# Side chains at the interface of a minibinder and a thioredoxin domain

The target was a thioredoxin domain-containing protein from Clostridium.

Target sequence: MEEIKNINYIENTIRDNSMVLIYFSSNEKCNVCTTLKDKVNVIGEKYNIKVFNVNIDNFKEASGRYNIFTVPTTLFYIEGKEILREGRYTSLMEFEEKIKRYCDLYGDISK

Starting binder sequence: NPIESEEDFEEFLEEYKEGAEKRGLSEENARKVVRLFKEILKRNGIGYGDAEILLNSFDLIVKKLIKRVLAQ

The predicted pose of the binder on its target:
Amino acid sequence: MEEIKNINYIENTIRDNSMVLIYFSSNEKCNVCTTLKDKVNVIGEKYNIKVFNVNIDNFKEASGRYNIFTVPTTLFYIEGKEILREGRYTSLMEFEEKIKRYCDLYGDISK
Amino acid sequence: NPIESEEDFEEFLEEYKEGAEKRGLSEENARKVVRLFKEILKRNGIGYGDAEILLNSFDLIVKKLIKRVLAQ
């Protein structure tokens, strides 16, 4: 999972990919972020969705720009639109189920 | 606001059809978009209890389907 340290790169990633997951994390404020990061990365690989990490410890501009009030927070974008926003309290099973349904639907409407 | 019945869904689609016509789609093409929308939801097992998916995906679905209908 590649880490993004620049606002313009986040915006370019959202624009340039049909689907993308953006994982907001903190080393200083989030003990579980490393474990959940690995699990989100596995979901991205399973559904062929690029996954990027944004560490907010020294990047408060990103947390302000995307309204990130708690970490971890995962944003899912389809064609530049924020489709899902999930925090630490959403089960990974529920999260993956939503991702799968959106992927199936997106594949169907894109043909 | 949630779509809980077939009647709620039909009202939702009628409002959409009117909006599409105001955006320049012919009445015929708006009807084709609605028909294709229903077929896609059925094919993907998206029922009336799936309001979150419908609401979050609505603009994306509509945009893609309008493009498909205009291309024939």
């Amino acid at each position: 999972m590649e880490e993004i340290k620049n606002i313009n790169y986040i915006e370019n990633t959202i624009r340039d990919n049909s689907m993308v997951l953006i994982y907001f994390s903190s080393n200083e404020k989030c003990n579980v972020c490393t474990t959940l990061k690995d699990k989100v990365n596995v979901i991205g690989e399973k559904y062929n969705i690029k996954v990027f990490n944004v560490n907010i410890d020294n990047f408060k501009e990103a947390s302000g720009r995307y309204n990130i009030f708690t970490v971890p927070t995962t944003l899912f974008y389809i064609e530049g639109k924020e489709i899902l926003r999930e925090g630490r309290y959403t089960s990974l099973m529920e999260f993956e189920e939503k991702i799968k349904r959106y992927c199936d639907l997106y594949g169907d409407i894109s043909k | 606001n949630p779509i809980e019945s077939e009647e709620d869904f039909e009202e939702f689609l009628e409002e959409y059809k009117e909006g599409a016509e105001k955006r320049g789609l012919s009445e015929e093409n708006a009807r084709k978009v609605v028909r294709l929308f229903k077929e896609i939801l059925k094919r993907n097992g998206i029922g009336y209890g799936d309001a979150e998916i419908l609401l979050n995906s609505f603009d994306l679905i509509v945009k893609k389907l309008i493009k498909r209908v205009l291309a024939q």

All structures here were predicted, and every binding outcome was inferred from them rather than measured.

## Binder helix 3 and target Y102

In round 1, when N56F was introduced into the starting binder, predicted binding weakened. Binder N56, on helix 3, had packed against target Y102 and hydrogen-bonded to it and to the backbone of target I83. The variant could not be placed reliably, but a phenylalanine side chain cannot form those bonds, which probably mattered. The starting design remained the parent, the best design so far and the basis for the next swap.

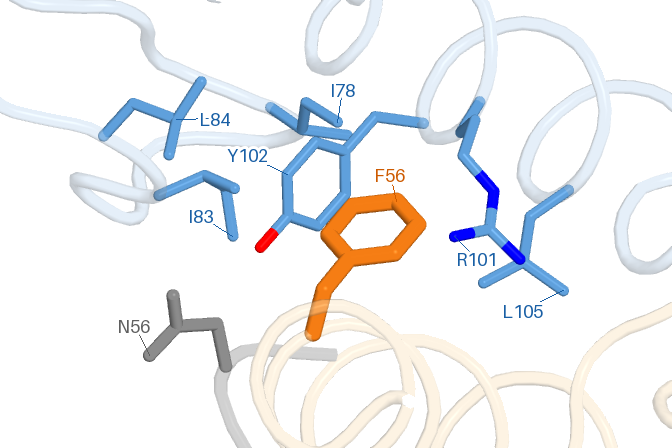
N56F overlaid on the parent's pose, with the old side chain gray, the new one orange, and target residues including I83 and Y102 blue. Throughout, dashed lines are the polar contacts of just the one model drawn; the text follows the consensus of the predictions, so the two can differ.

Round 2 combined I53W, S57V, L60M and K64W, and the binder was predicted to bind far worse. In the parent, I53 lay against target R101 and Y102, while S57 only grazed target Y102 and L105. Binder L60 sat among target I78, E79, Y106 and I109, and binder K64 formed a salt bridge with target E79. No dependable arrangement emerged for the variant. Two tryptophans may have crowded helix 3, but no single swap could be blamed.

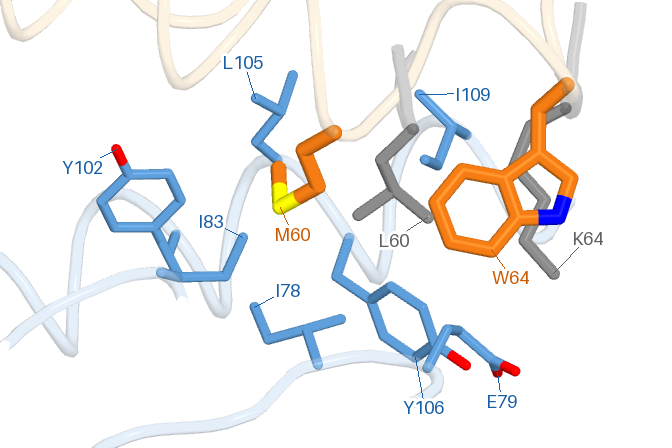
L60M and K64W, with target residues including I78, E79, Y106 and I109.

In the S57T variant of round 3, predicted recognition of the target improved over the parent. Where serine had scarcely reached target Y102 and L105, threonine packed against both. It kept the hydroxyl and added a methyl group, which probably filled a small hydrophobic gap. This design became the parent.

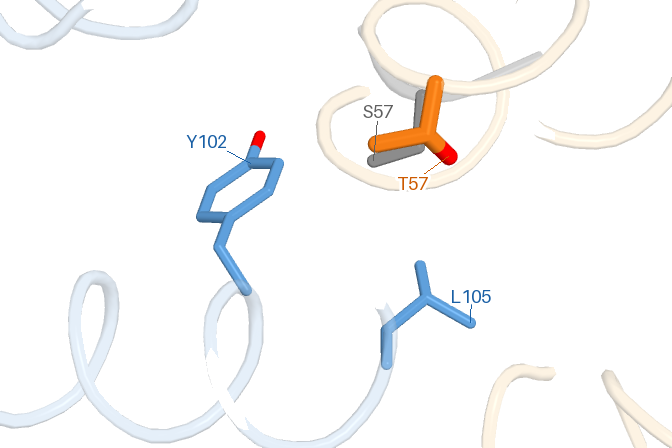
S57T beside target Y102 and L105.

## Binder helices 1 and 2

When E21I was introduced in round 4, modelled binding was essentially unchanged. Neither glutamate nor isoleucine made lasting contact with the target from this site on helix 1, and the swap was not kept.

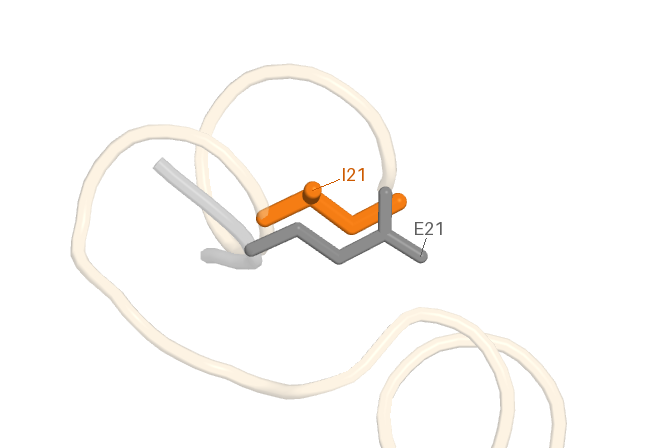
E21I, with no target residue near enough to draw.

As for N44I in round 5, the binder ended up with poorer predicted binding. Binder N44, on helix 2, had rested on target L105 and hydrogen-bonded to target D108. Isoleucine touched target D104 and L105 but gave up the bond. Other contacts shifted too: binder L65 gained packing on target I109, while binder R68 lost its bond to that residue's backbone. Added packing apparently did not repay the lost polar contacts, and the parent was retained.

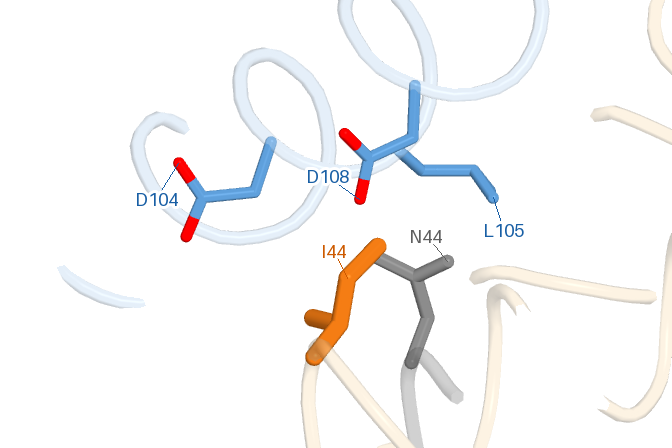
N44I near target D104, L105 and D108.

## Around target K98 and R101

In the D50N variant of round 6, computed recognition was poorer than in the parent. Binder D50, in the loop before helix 3, had formed a salt bridge with target R101, which asparagine only brushed. The neighboring bridge from binder E52 to target K98 also disappeared. Because the swap preserved size while removing charge, the charge was probably what counted. D50 stayed.

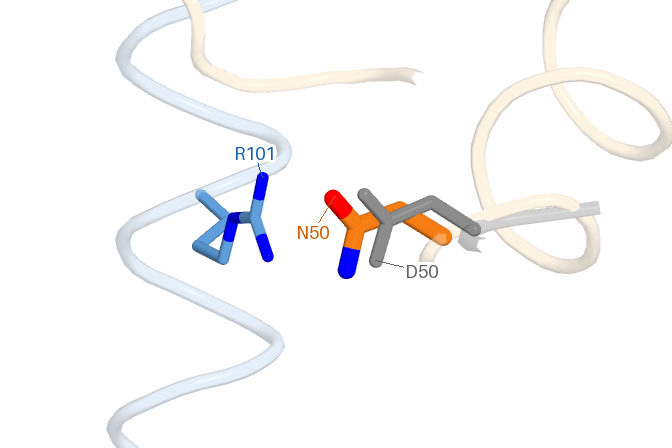
D50N beside target R101.

When E52W was introduced in round 7, predicted binding weakened sharply. The binder traded its salt bridge to target K98 for packing against target I83, L84 and Y102. It also lost hydrogen bonds from its G45 backbone to target R101 and from its N56 to the target I83 backbone. The large ring seemed to gain its contacts at the expense of the surrounding polar network, and the swap was dropped.

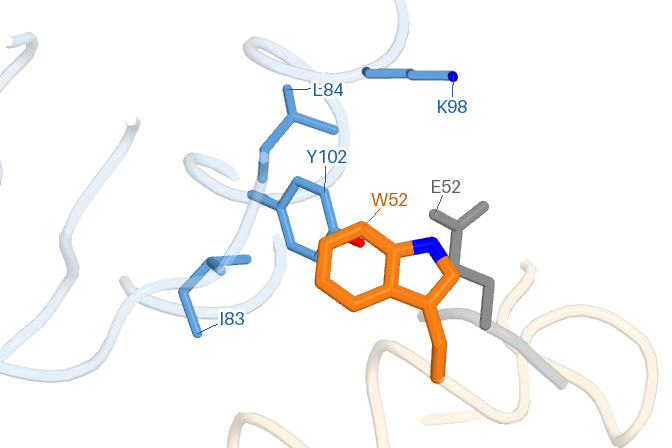
E52W with target I83, L84, K98 and Y102.

With R43H, D50Q, I53W and R68W together in round 8, the binder was expected to bind far worse. In the parent, R43 and D50 formed salt bridges with target D108 and R101, respectively. Binder I53 packed against target R101, Y102 and L105, and binder R68 hydrogen-bonded to the backbone of target D108, I109 and K111. The variant had no trustworthy placement and was discarded. Lost charges and added bulk were both plausible causes; I53W had also appeared in round 2 but was never tested alone.

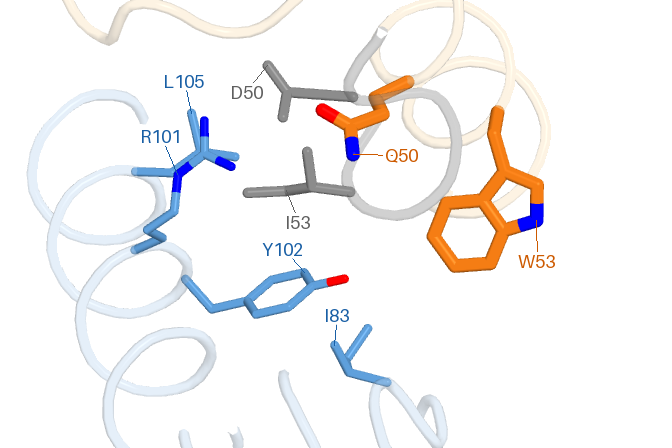
I53W and D50Q overlaid on the parent's pose, with target I83, R101, Y102 and L105.

## The target strands around I78 and I83

In the L60R variant of round 9, predicted recognition was much poorer than in the parent. Leucine had nestled among target I78, E79, Y106 and I109, whereas the variant's position on the target was uncertain. Despite the acidic E79, this largely hydrophobic target patch probably suited a long, charged side chain badly. The parent stood.

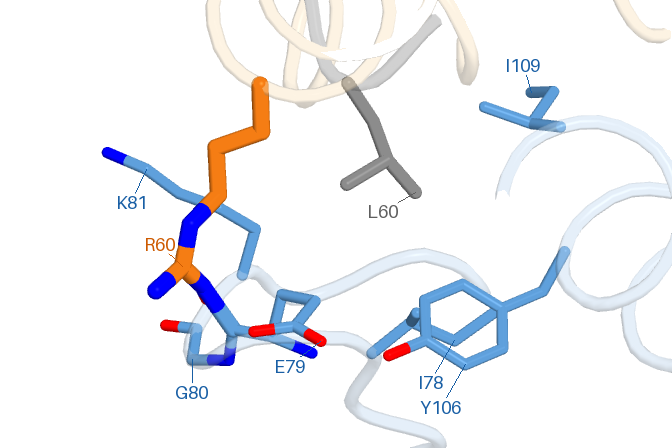
L60R with target residues including I78, E79, Y106 and I109.

When N56D was introduced in round 10, modelled binding fell steeply. Aspartate kept the contacts with target Y102 and a backbone hydrogen bond to target K81, but lost the bond to the target I83 backbone. Packing on target L105 and Y106 also thinned elsewhere. Asparagine's side chain can donate a hydrogen bond to a backbone carbonyl, which neither charged aspartate nor phenylalanine can do, so both swaps at this position suggested a need for a donor. N56 was retained.

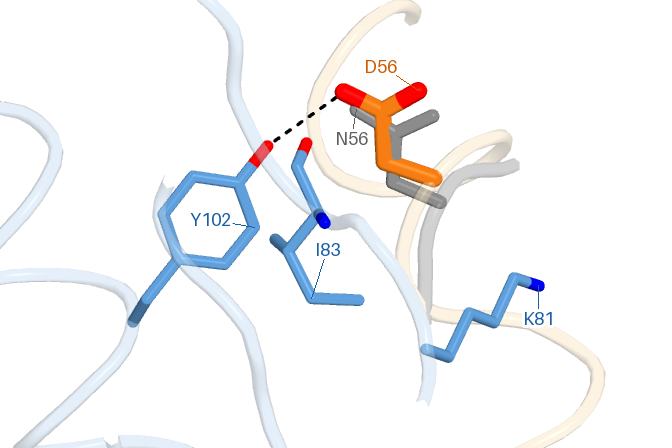
N56D with target K81, I83 and Y102.

As for L60F in round 11, the binder ended up far worse in predicted binding. Phenylalanine touched the same target residues as leucine, so the local contacts did not explain the drop. Elsewhere, binder I53 lost target L105 and binder R68 lost its bond to the target D108 backbone, hinting that the ring had nudged helix 3. The swap was not carried forward.

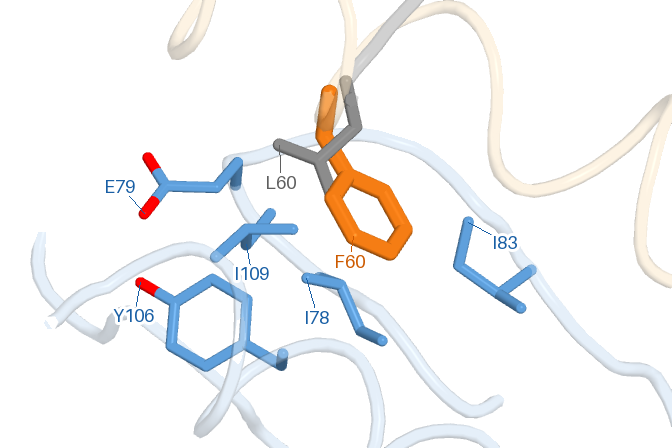
L60F among target I78, E79, I83, Y106 and I109.

## The target helix around L105, D108 and I109

In the R43H variant of round 12, computed recognition was poorer than in the parent. The salt bridge to target D108 became a hydrogen bond. Histidine, shorter and mostly neutral, was probably a weaker partner for that carboxylate, and the binder kept R43.

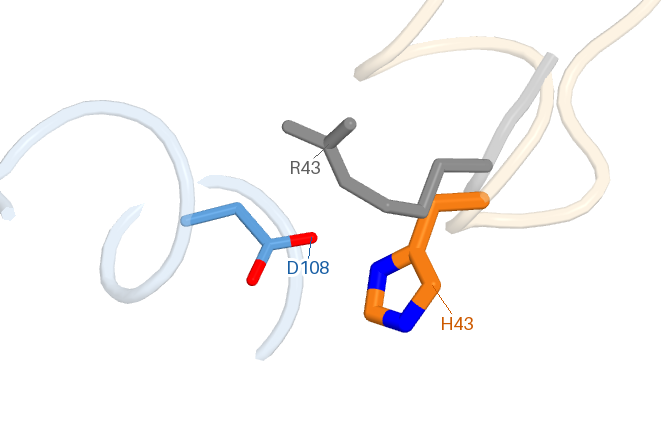
R43H beside target D108.

When V33A, L60I, I61V and V62L were introduced in round 13, predicted binding improved. Binder positions 33 and 62 had no persistent target contact before or after. Binder I60 still met target I78, E79 and Y106 but no longer I109, while binder V61 kept target I109 and lost L105. Binder I40 gained contact with target D108, and binder N44 lost its packing on target L105. These contacts did not clearly explain the gain, and no swap could be credited alone. All four passed into the new parent.

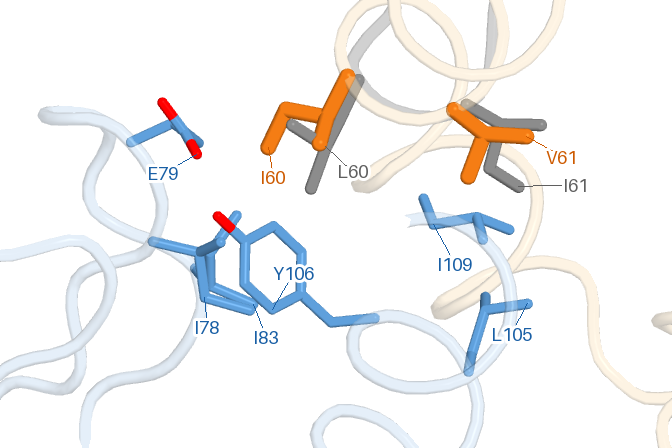
L60I and I61V with target residues including I78, L105, Y106 and I109.

As for I40Y in round 14, the binder was predicted to bind far worse. Binder I40, on helix 2, had lain against target D108 and I109, and with tyrosine no reliable complex was obtained. The ring was probably too large for that space, so the parent kept isoleucine.

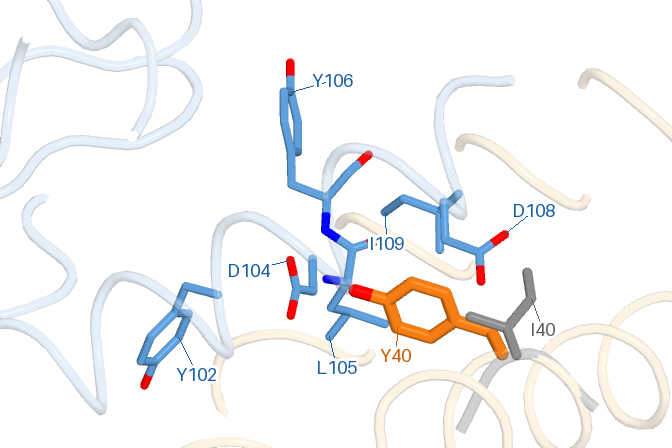
I40Y overlaid on the parent's pose, with target residues including L105, D108 and I109.

In the V61T variant of round 15, modelled recognition improved over the parent. Valine had touched only target I109, whereas threonine reached target L105 too. Binder K64 and R68 also gained packing on target S110 and K111, respectively. Threonine is about the size of valine and made no hydrogen bond to the target, so a subtle reseating of helix 3 was a plausible cause. This design became the parent.

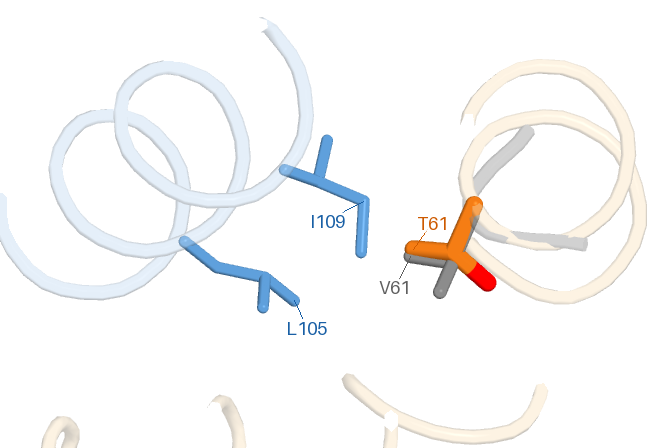
V61T beside target L105 and I109.

When N44Q was introduced in round 16, predicted binding was left about the same. Glutamine preserved the hydrogen bond to target D108 and added packing on target D104 and L105. Taken with N44I, this suggested that the bond mattered more here than the packing. The parent was unchanged.

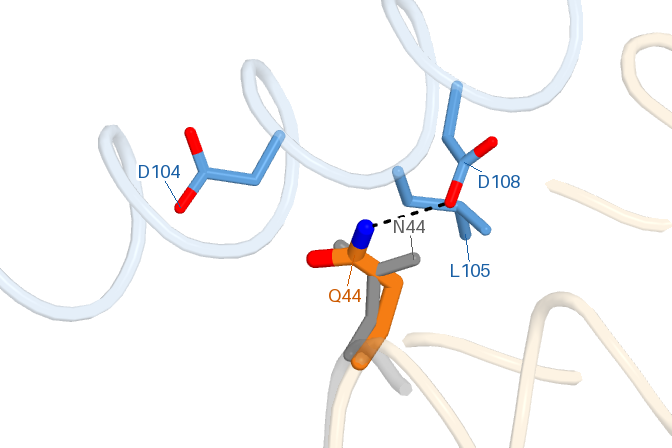
N44Q near target D104, L105 and D108.

## The whole interface

The best design was that of round 15. It carried V33A, S57T, L60I, I61T (by way of valine) and V62L, and was predicted to bind far better than the start, through a confidently modelled interface.

Final binder sequence: NPIESEEDFEEFLEEYKEGAEKRGLSEENARKAVRLFKEILKRNGIGYGDAEILLNTFDITLKKLIKRVLAQ

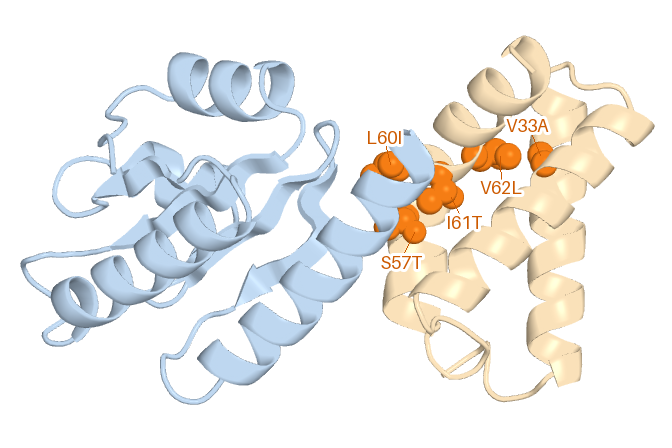
The final complex, with the target pale blue, the binder pale orange, and side chains that differ from the start as orange spheres.

The predictions favored compact, branched side chains against the target's hydrophobic surface of I78, Y102, L105, Y106 and I109. On the binder, that meant isoleucine at 40, 53 and 60 and threonine at 57 and 61.

Around this core, they favored matched charges: binder R43 with target D108, binder D50 with target R101, and binder E52 with target K98. They also favored amides, with asparagine at binder position 56 for the target I83 backbone and asparagine or glutamine at binder position 44 for target D108. Binder K64 paired with target E79 and binder R68 held the backbone near the target's C terminus, although neither was swapped alone.

The changes to avoid, by these predictions, were aromatic side chains at binder positions 40, 52, 56 and 60, arginine at 60, and giving up a salt bridge or hydrogen bond for more hydrophobic contact.